# A minibinder interface on a Chloroflexota XdhC-CoxI domain

The binder covered a surface of the XdhC-CoxI domain-containing protein from Chloroflexota where an N-terminal helix lay beside several β-strands and their loops. This surface mixed aromatic and aliphatic side chains with charged ones.

Target sequence: MGKLYEEFRDRIEQERGIAIATVVRGAAHVGTKLLIYPDASSQGTLGSPQLDQQVIGDAMRAIWSGVASTHTYNLEPDSQAIEVFIEGFPHRQN

The starting design was a largely helical minibinder of 94 residues.

Starting sequence: MSKEEKEKYKILLKILRKKFPNVSEEELKRIAIIIALSPLFRYVFEEKAKKDPKFKKAIDELKKQVKKKRKSKILPPGIPQDIQDEVLKILESN

In silico complex, binder last:
């Protein structure tokens, strides 16, 4: 539940373009979500500005392509890589 | 992870183990965690069930059986396509 899911749902139903990123691996952050708008603004955080910035770039491409995929991020040399599932949904084209 | 996401994960993992006994436990866990956490899968499961009582009934049956697929590749690139197709069928309508 939460306001982030409700915003995602509303934008999907209105077909206004959106991406959502979910941390799926990385100990302290699993389940954390970031919502990315077509203008590159975002709602929420994945736990660090450095991760958020990299994810926003990938999410913007996902909005245009309409593709969902898992991305791997290495923010610290000695830490487990963070895996983020990014789902992109383009603006309605009909 | 929220309590609801953990419960979805557990249910999905049970279904995936039964459906794909030859797939490693680690891969099944990756598939289950992505589906349990994905806002798209949450939207499909919850909103379709609200709008169509037959869909809700079919979703309950799908936890054990295969249904028609409607989704493109939402799972990580390393997941075999036949597994992706079966997972999507589990989440989609009659």
């Amino acid at each position: 539940m939460g306001k982030l899911y409700e915003e995602f749902r509303d934008r999907i139903e209105q077909e206004r373009g959106i991406a959502i990123a979910t941390v799926v691996r990385g100990a302290a952050h699993v389940g954390t979500k970031l919502l990315i708008y077509p203008d590159a603004s975002s709602q929420g955080t994945l736990g660090s500005p450095q991760l958020d910035q990299q994810v926003i770039g990938d999410a913007m491409r996902a909005i245009w392509s309409g593709v969902a995929s898992t991305h791997t991020y290495n923010l610290e040399p000695d830490s487990q890589a963070i895996e983020v599932f990014i789902e992109g949904f383009p603006h309605r084209q009909n | 992870m929220s309590k609801e996401e953990k419960e979805k994960y557990k249910i999905l993992l049970k279904i995936l183990r039964k459906k794909f006994p030859n797939v490693s436990e680690e891969e099944l866990k990756r598939i289950a965690i992505i589906i349990a956490l994905s806002p798209l899968f949450r939207y499909v499961f919850e909103e379709k069930a609200k709008k169509d009582p037959k869909f809700k009934k079919a979703i309950d049956e799908l936890k054990k059986q295969v249904k028609k697929k409607r989704k493109s590749k939402i799972l990580p690139p390393g997941i075999p396509q036949d597994i992706q197709d079966e997972v999507l069928k589990i989440l989609e309508s009659n």

Every structure and every effect on binding described here came from computation, and none was measured. A script chose the mutations, all in the binder, and each variant was built on and compared with the incumbent, the best design up to that point.

## The target's strands and helical face

The first variant combined L37I and L75Y. Binder L37, in helix 2, had rested on target T22, V24 and G31, while the loop residue L75 had no lasting contact. The variant ranked worse than the starting design and was dropped. It could not be placed reliably on the target. A β-branched isoleucine may have fitted the strands less well than leucine, although the two mutations were not separated.

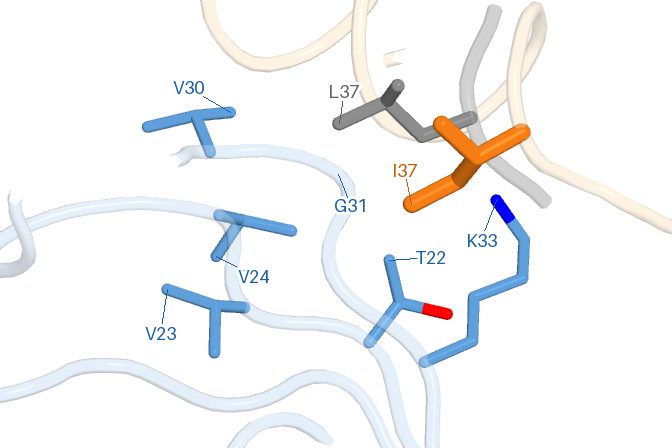
L37I beside target T22, V23, V24, V30, G31 and K33, with the old side chain in gray, the new one in orange and target residues in blue. Each close-up shows one of several predicted models, with close polar atoms joined by dashes; some don't hold up in repeat predictions, and the text doesn't count them.

R42M replaced an arginine in binder helix 3 that lay against target Y5. Predicted affinity was lower, so the starting design remained the incumbent. No dependable binding mode emerged. Arginine can lay its charged, flat end against an aromatic ring, and methionine was perhaps a poor substitute in that role.

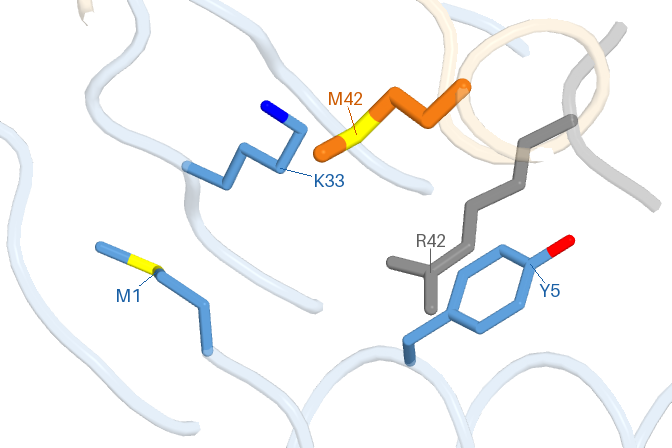
R42M with target M1, Y5 and K33.

M1Y, Y43H and I74Y came next. Binder M1 had touched target V30 and shared a backbone hydrogen bond with it, binder Y43 had covered target R9, I12 and E13, and binder I74 had no regular partner. This combination ranked lower and was discarded. Its position on the target was uncertain. The smaller histidine ring might have covered the target helix less fully, but either of the other mutations could have contributed.

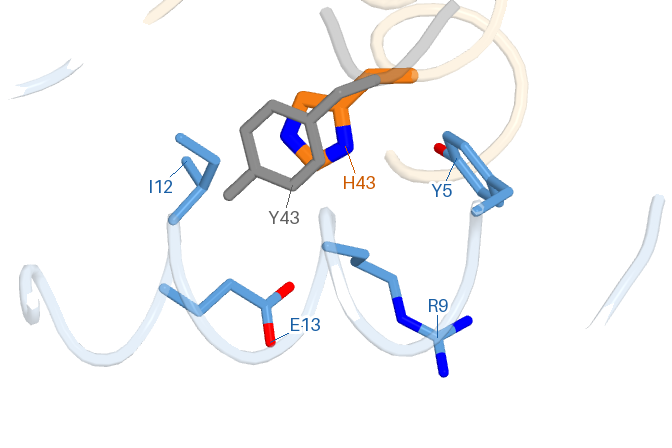
Y43H near target Y5, R9, I12 and E13, with the variant laid onto the earlier design's pose.

## Binder helix 4, the loop after it and target F89

K69Q in binder helix 4 and P77Y in the following loop altered two residues that had made no consistent contact with the target. The variant ranked far better and became the incumbent. Binder Q69 lay against target V67 and hydrogen-bonded to the backbone of A68, while binder Y77 settled on target A68, F85 and E87. The binder also shifted: its E26 and K54 formed salt bridges with target R25 and E13, respectively, and its R30 left both a salt bridge with target E83 and the like charge of target R25. The wider interface probably explained the gain, though neither mutation could be credited alone.

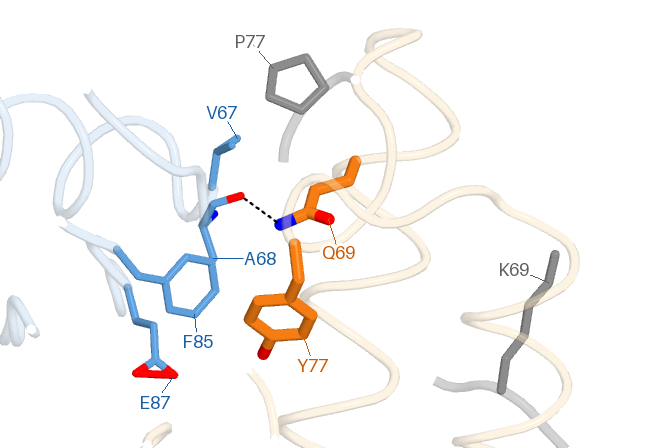
P77Y and K69Q with target V67, A68, F85 and E87, with the old binder laid onto the new pose.

L40R put a charged side chain in place of the helix 3 leucine that leaned on target F89. Predicted affinity was far lower, and the leucine was kept. The variant had no trustworthy pose. Most likely, arginine gave up a close hydrophobic fit and brought a charge into a site where it was hard to solvate.

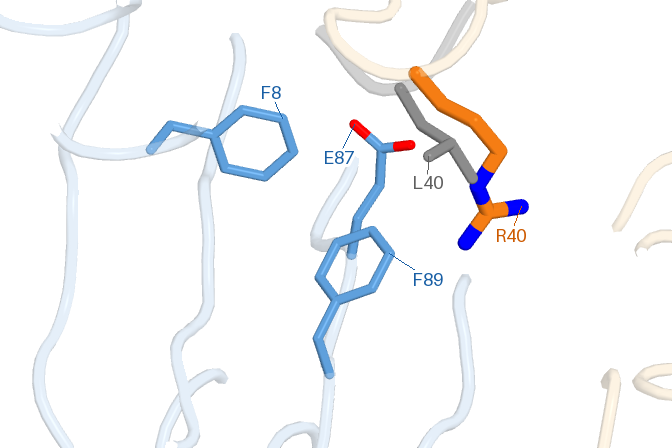
L40R among target F8, E87 and F89.

Another variant carried E61I, L75Y and L88I. Of the three original binder residues, only E61 had a steady partner, target F89. The variant ranked higher, and all three mutations were carried forward. Binder I61 touched target I12 as well as F89, whereas binder Y75 and I88 formed no stable contacts. A few interactions lapsed, including the salt bridge from binder E26 to target R25. Replacing a carboxylate with hydrocarbon beside two nonpolar residues was the most plausible benefit, but it was not tested separately.

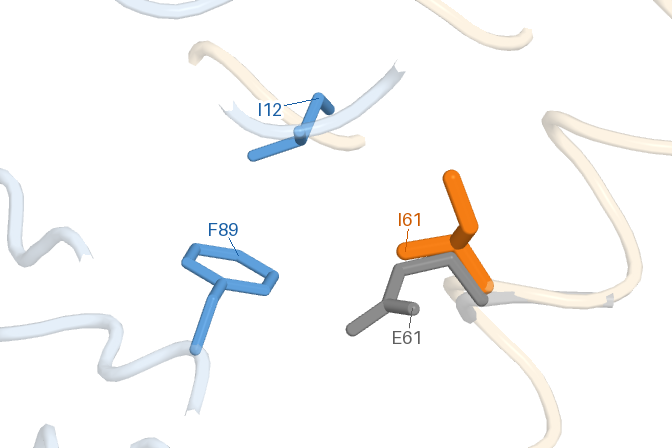
E61I next to target I12 and F89.

## Binder helix 3 and the target helix

L40S, Y43Q and G78A were made together. Binder L40 had contacted target F89, and binder G78 had only grazed target T70. Binder Y43 had spanned target R9, I12 and E13, with a hydrogen bond to E13 and another from its own backbone to target Y5. The variant ranked far worse and was set aside. No convincing complex was predicted, possibly because two large interface side chains had become smaller and more polar at once.

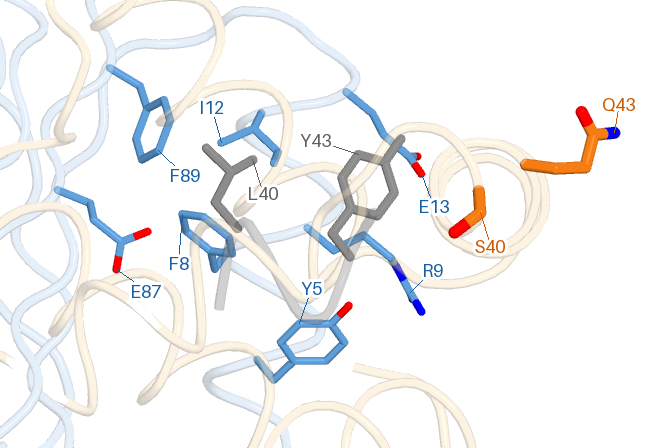
Y43Q and L40S with target Y5, F8, R9, I12, E13, E87 and F89, with the variant superimposed on the earlier design's pose.

R42Y and Q65K changed an arginine that touched target Y5 and a glutamine that lay on target F89 and hydrogen-bonded to the backbone of G88. The pair was expected to reduce affinity and was not kept. Binder Y42 still met target Y5, and binder K65 preserved the glutamine's contacts while adding a bond to the backbone of target G66. However, binder Y43 and E46 lost their hydrogen bonds to target Y5, as did binder L37 to target K33. Those losses may have outweighed the addition.

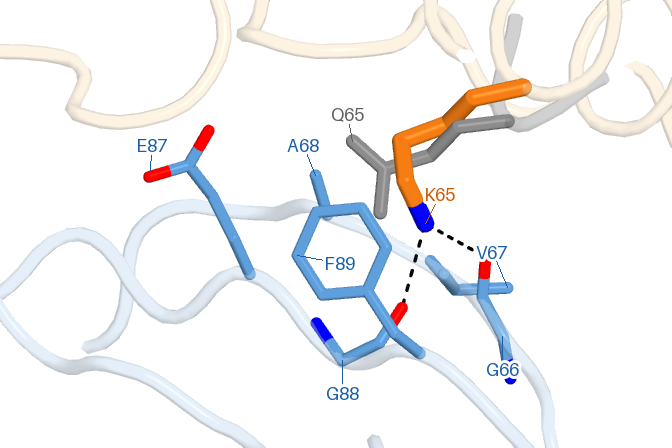
Q65K alongside target G66, V67, A68, E87, G88 and F89.

The next set was E5M, I34M and Y43I. Binder E5 had brushed target K33, binder I34 had sat on target F85, and binder Y43 had lain along the target helix. Predicted affinity was much lower, leaving the incumbent in place. The binding mode was unresolved. Isoleucine lacks both the ring and the hydroxyl of tyrosine, which offered one explanation, although the change facing target F85 might also have mattered.

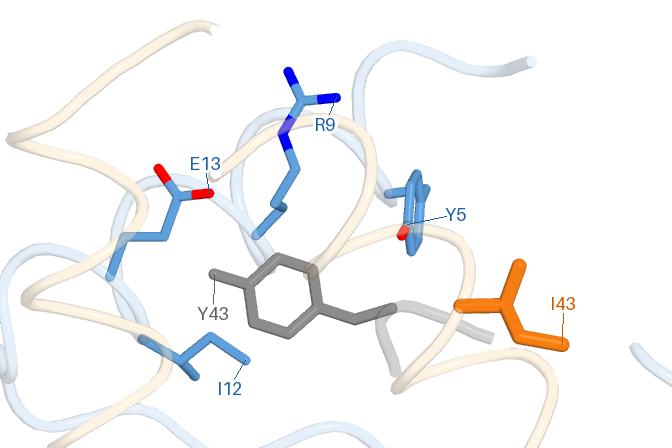
Y43I near target Y5, R9, I12 and E13, with the variant overlaid on the earlier design's pose.

E47M exchanged a helix 3 glutamate that sat close to target E13. This variant ranked better and took over as the incumbent. Binder M47 made no persistent contact itself, while binder K57 gained packing against target E15. The benefit therefore probably came from relieving repulsion between two negative charges.

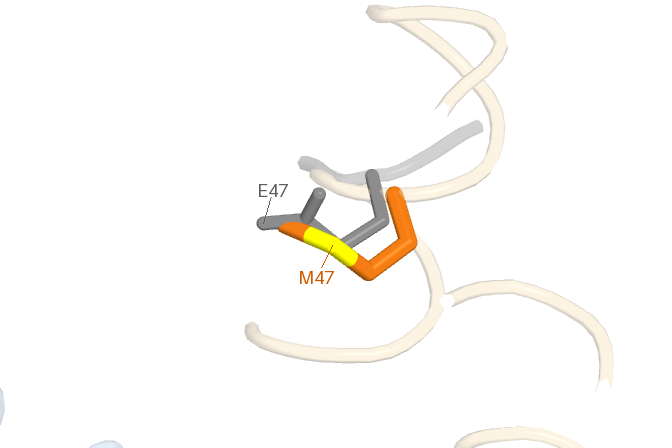
E47M, with no target residue near enough to be drawn.

## Binder residues 37 and 39 and the target sheet

I11F, I33A and L37A were introduced as a group. Binder I11 had no regular target contact, and I33 had just reached target V24. Binder L37 had covered target T22, V24 and G31, with its backbone hydrogen-bonded to target K33. The variant ranked far lower and was rejected. Binder A37 kept only target G31 and the backbone bond, A33 skimmed target V30, and F11 found no partner. The binder moved, losing contacts that included I34 with target F85 and S38 with target E87. Trimming the side chains at 33 and 37 may have removed support that held it in register.

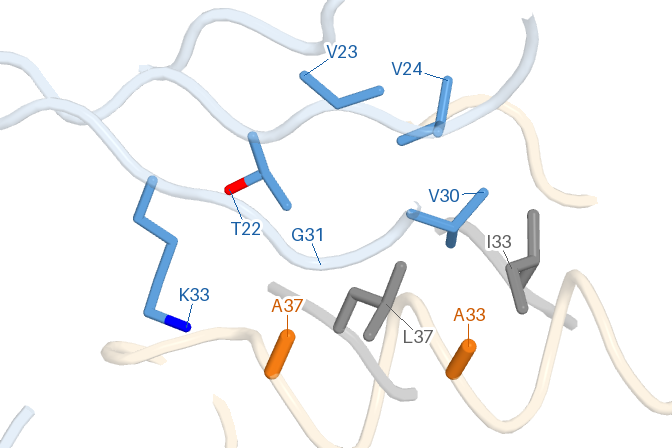
L37A and I33A facing target T22, V23, V24, V30, G31 and K33.

P39G was paired with Q65M. Binder P39 had nestled among target Y5, F8, I20 and K33, and binder Q65 had touched target A68 and F89 while bonding to the backbone of G88. Predicted affinity was higher, and both mutations entered the incumbent. The backbone of binder G39 hydrogen-bonded to target E87, and binder M65 lay across target V67, A68 and F89. Binder Q69 and Y77 also regained packing nearby. Glycine has the backbone NH that proline lacks, and methionine suits a nonpolar patch, so either or both could have repaid the lost contacts.

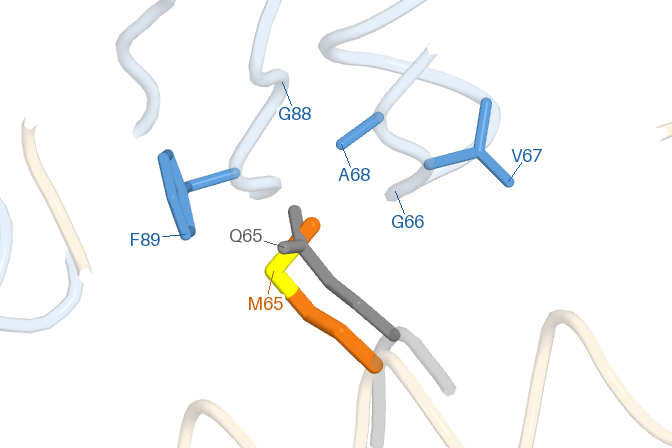
Q65M with target G66, V67, A68, G88 and F89.

## From target Y5 to E15

Y43N and Y75Q replaced two binder tyrosines, the first lying across target R9, I12 and E13 and the second without a steady partner. The result ranked far worse, and both tyrosines stayed. Binder N43 kept the backbone bond to target Y5 and formed a hydrogen bond with target R9, but the ring's packing and the bond to target E13 were gone. Binder E46 also let go of target Y5, and binder K57 of target E15. A small polar residue apparently could not replace the broad cover of tyrosine, though Y75Q was not ruled out.

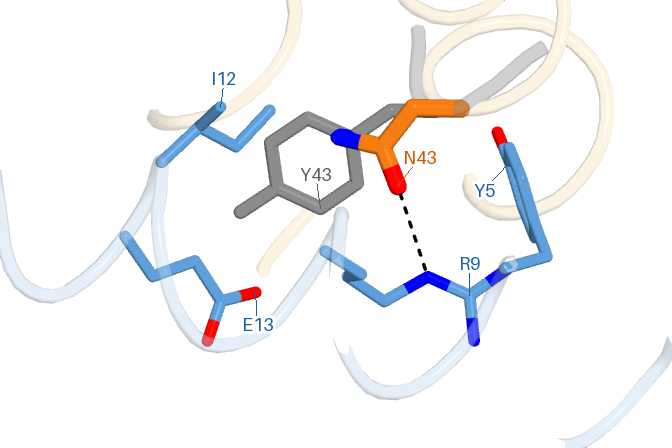
Y43N against target Y5, R9, I12 and E13.

In the variant with E46A and I61W, the original glutamate had packed against and hydrogen-bonded to target Y5, and the isoleucine had contacted target F89. These mutations were expected to reduce affinity sharply and were not adopted. Binder A46 had no lasting contact. Binder W61 reached target I12, E15 and F89, but nearby binder K57 lost contacts with target E13 and E15. Crowding by tryptophan, the lost hold on target Y5, or both may have been responsible.

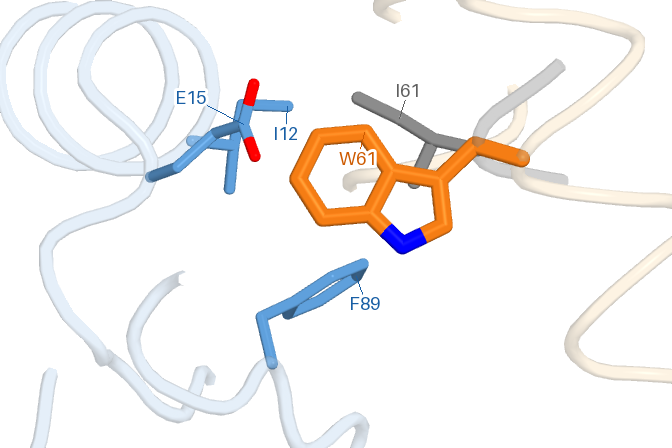
I61W beside target I12, E15 and F89.

## The target strands at E87 and A68

E5I and S38N altered a binder glutamate at the fringe of target K33 and the loop serine that hydrogen-bonded to target E87. The variant ranked much lower than the incumbent and went no further. Its placement was too uncertain to assign contacts. Asparagine can form hydrogen bonds too, but it may have been too large to reproduce the serine's geometry.

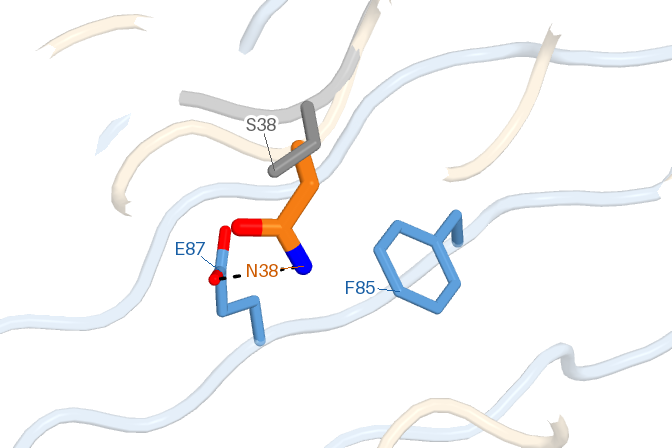
S38N near target F85 and E87.

S38H replaced the same partner of target E87, this time together with P76A, at a proline that lightly touched target A68. Predicted affinity was far lower, and the incumbent stood. Binder H38 made only glancing contact with target I20, T22 and E87, without the hydrogen bond, and binder A76 had no steady partner. Salt bridges appeared elsewhere, but binder M1 parted from target V30 and binder L37 from target T22. Both variants at position 38 suggested a site with little spare room, although neither isolated that position.

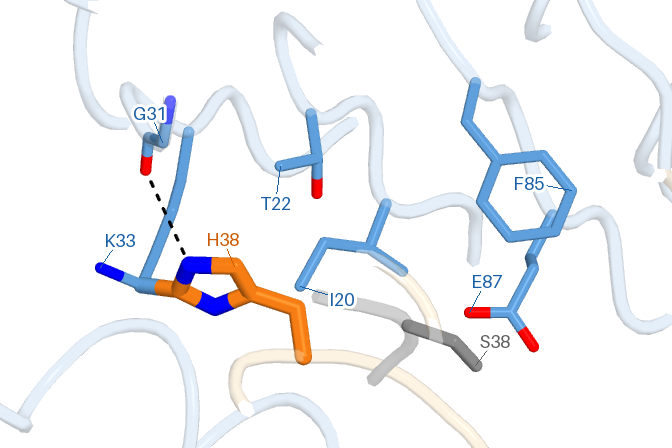
S38H among target I20, T22, G31, K33, F85 and E87.

Q69L and Y75L introduced two leucines. Binder Q69 had rested on target V67 and hydrogen-bonded to the backbone of A68, while binder Y75 had no consistent contact. The variant ranked worse and was not retained. Binder L69 still touched target V67 but could not make the hydrogen bond, and binder L75 only brushed target A68. Loss of that bond was the simplest explanation, though position 75 may have played a part.

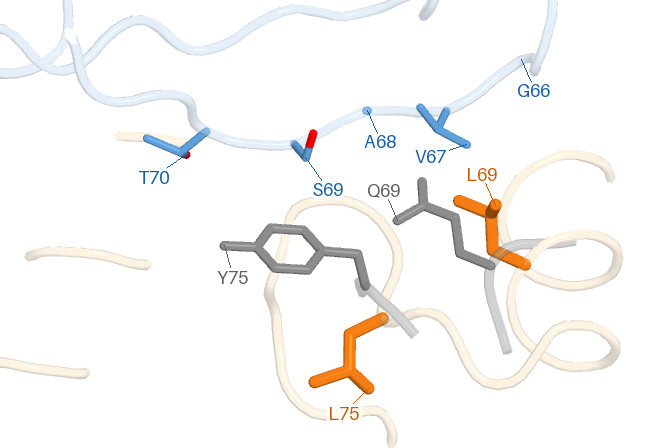
Q69L and Y75L with target G66, V67, A68, S69 and T70.

## The whole interface

The best design overall was the incumbent formed by adding P39G and Q65M, which also carried E47M, E61I, K69Q, L75Y, P77Y and L88I. It ranked far better than the starting design, and its interface was predicted with confidence.

Final sequence: MSKEEKEKYKILLKILRKKFPNVSEEELKRIAIIIALSGLFRYVFEMKAKKDPKFKKAIDILKKMVKKQRKSKIYPYGIPQDIQDEVIKILESN

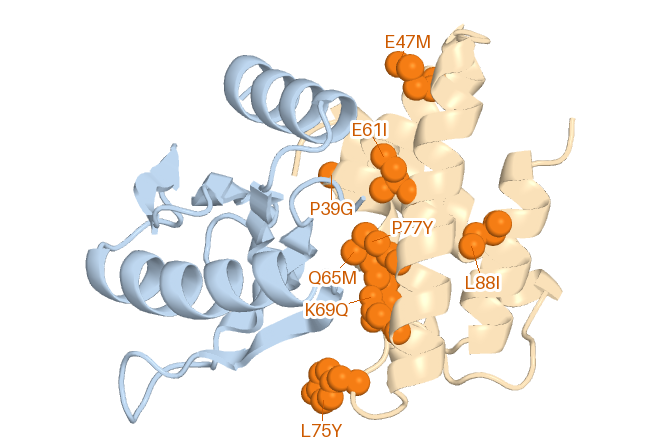
The whole final complex, with the target in pale blue, the binder in pale orange and side chains that differ from the start as orange spheres.

The predictions favored a binder that covered the target's nonpolar patches with well-fitting side chains. That meant leucine at binder position 37 over target T22 and G31, and leucine at 40, isoleucine at 61 and methionine at 65 around target F89. Tyrosine at 43 covered the target helix, and tyrosine at 77 extended the interface over target A68 and F85. Since most mutations came in groups, the evidence for individual positions was firmest at 40, 42 and 47.

Among polar contacts, the predictions favored a small serine at binder position 38 and a free backbone NH at 39 for target E87, and glutamine at 69 for the backbone of target A68. Binder R42 and E46 flanked target Y5, while binder K54 and K57 met the acidic target E13 and E15, and an uncharged residue was preferred at 47. The predictions argued against arginine at 40, methionine at 42 and an acid at 47 and, less directly, against shrinking 37 or 43 or adding bulk at 38 or 61.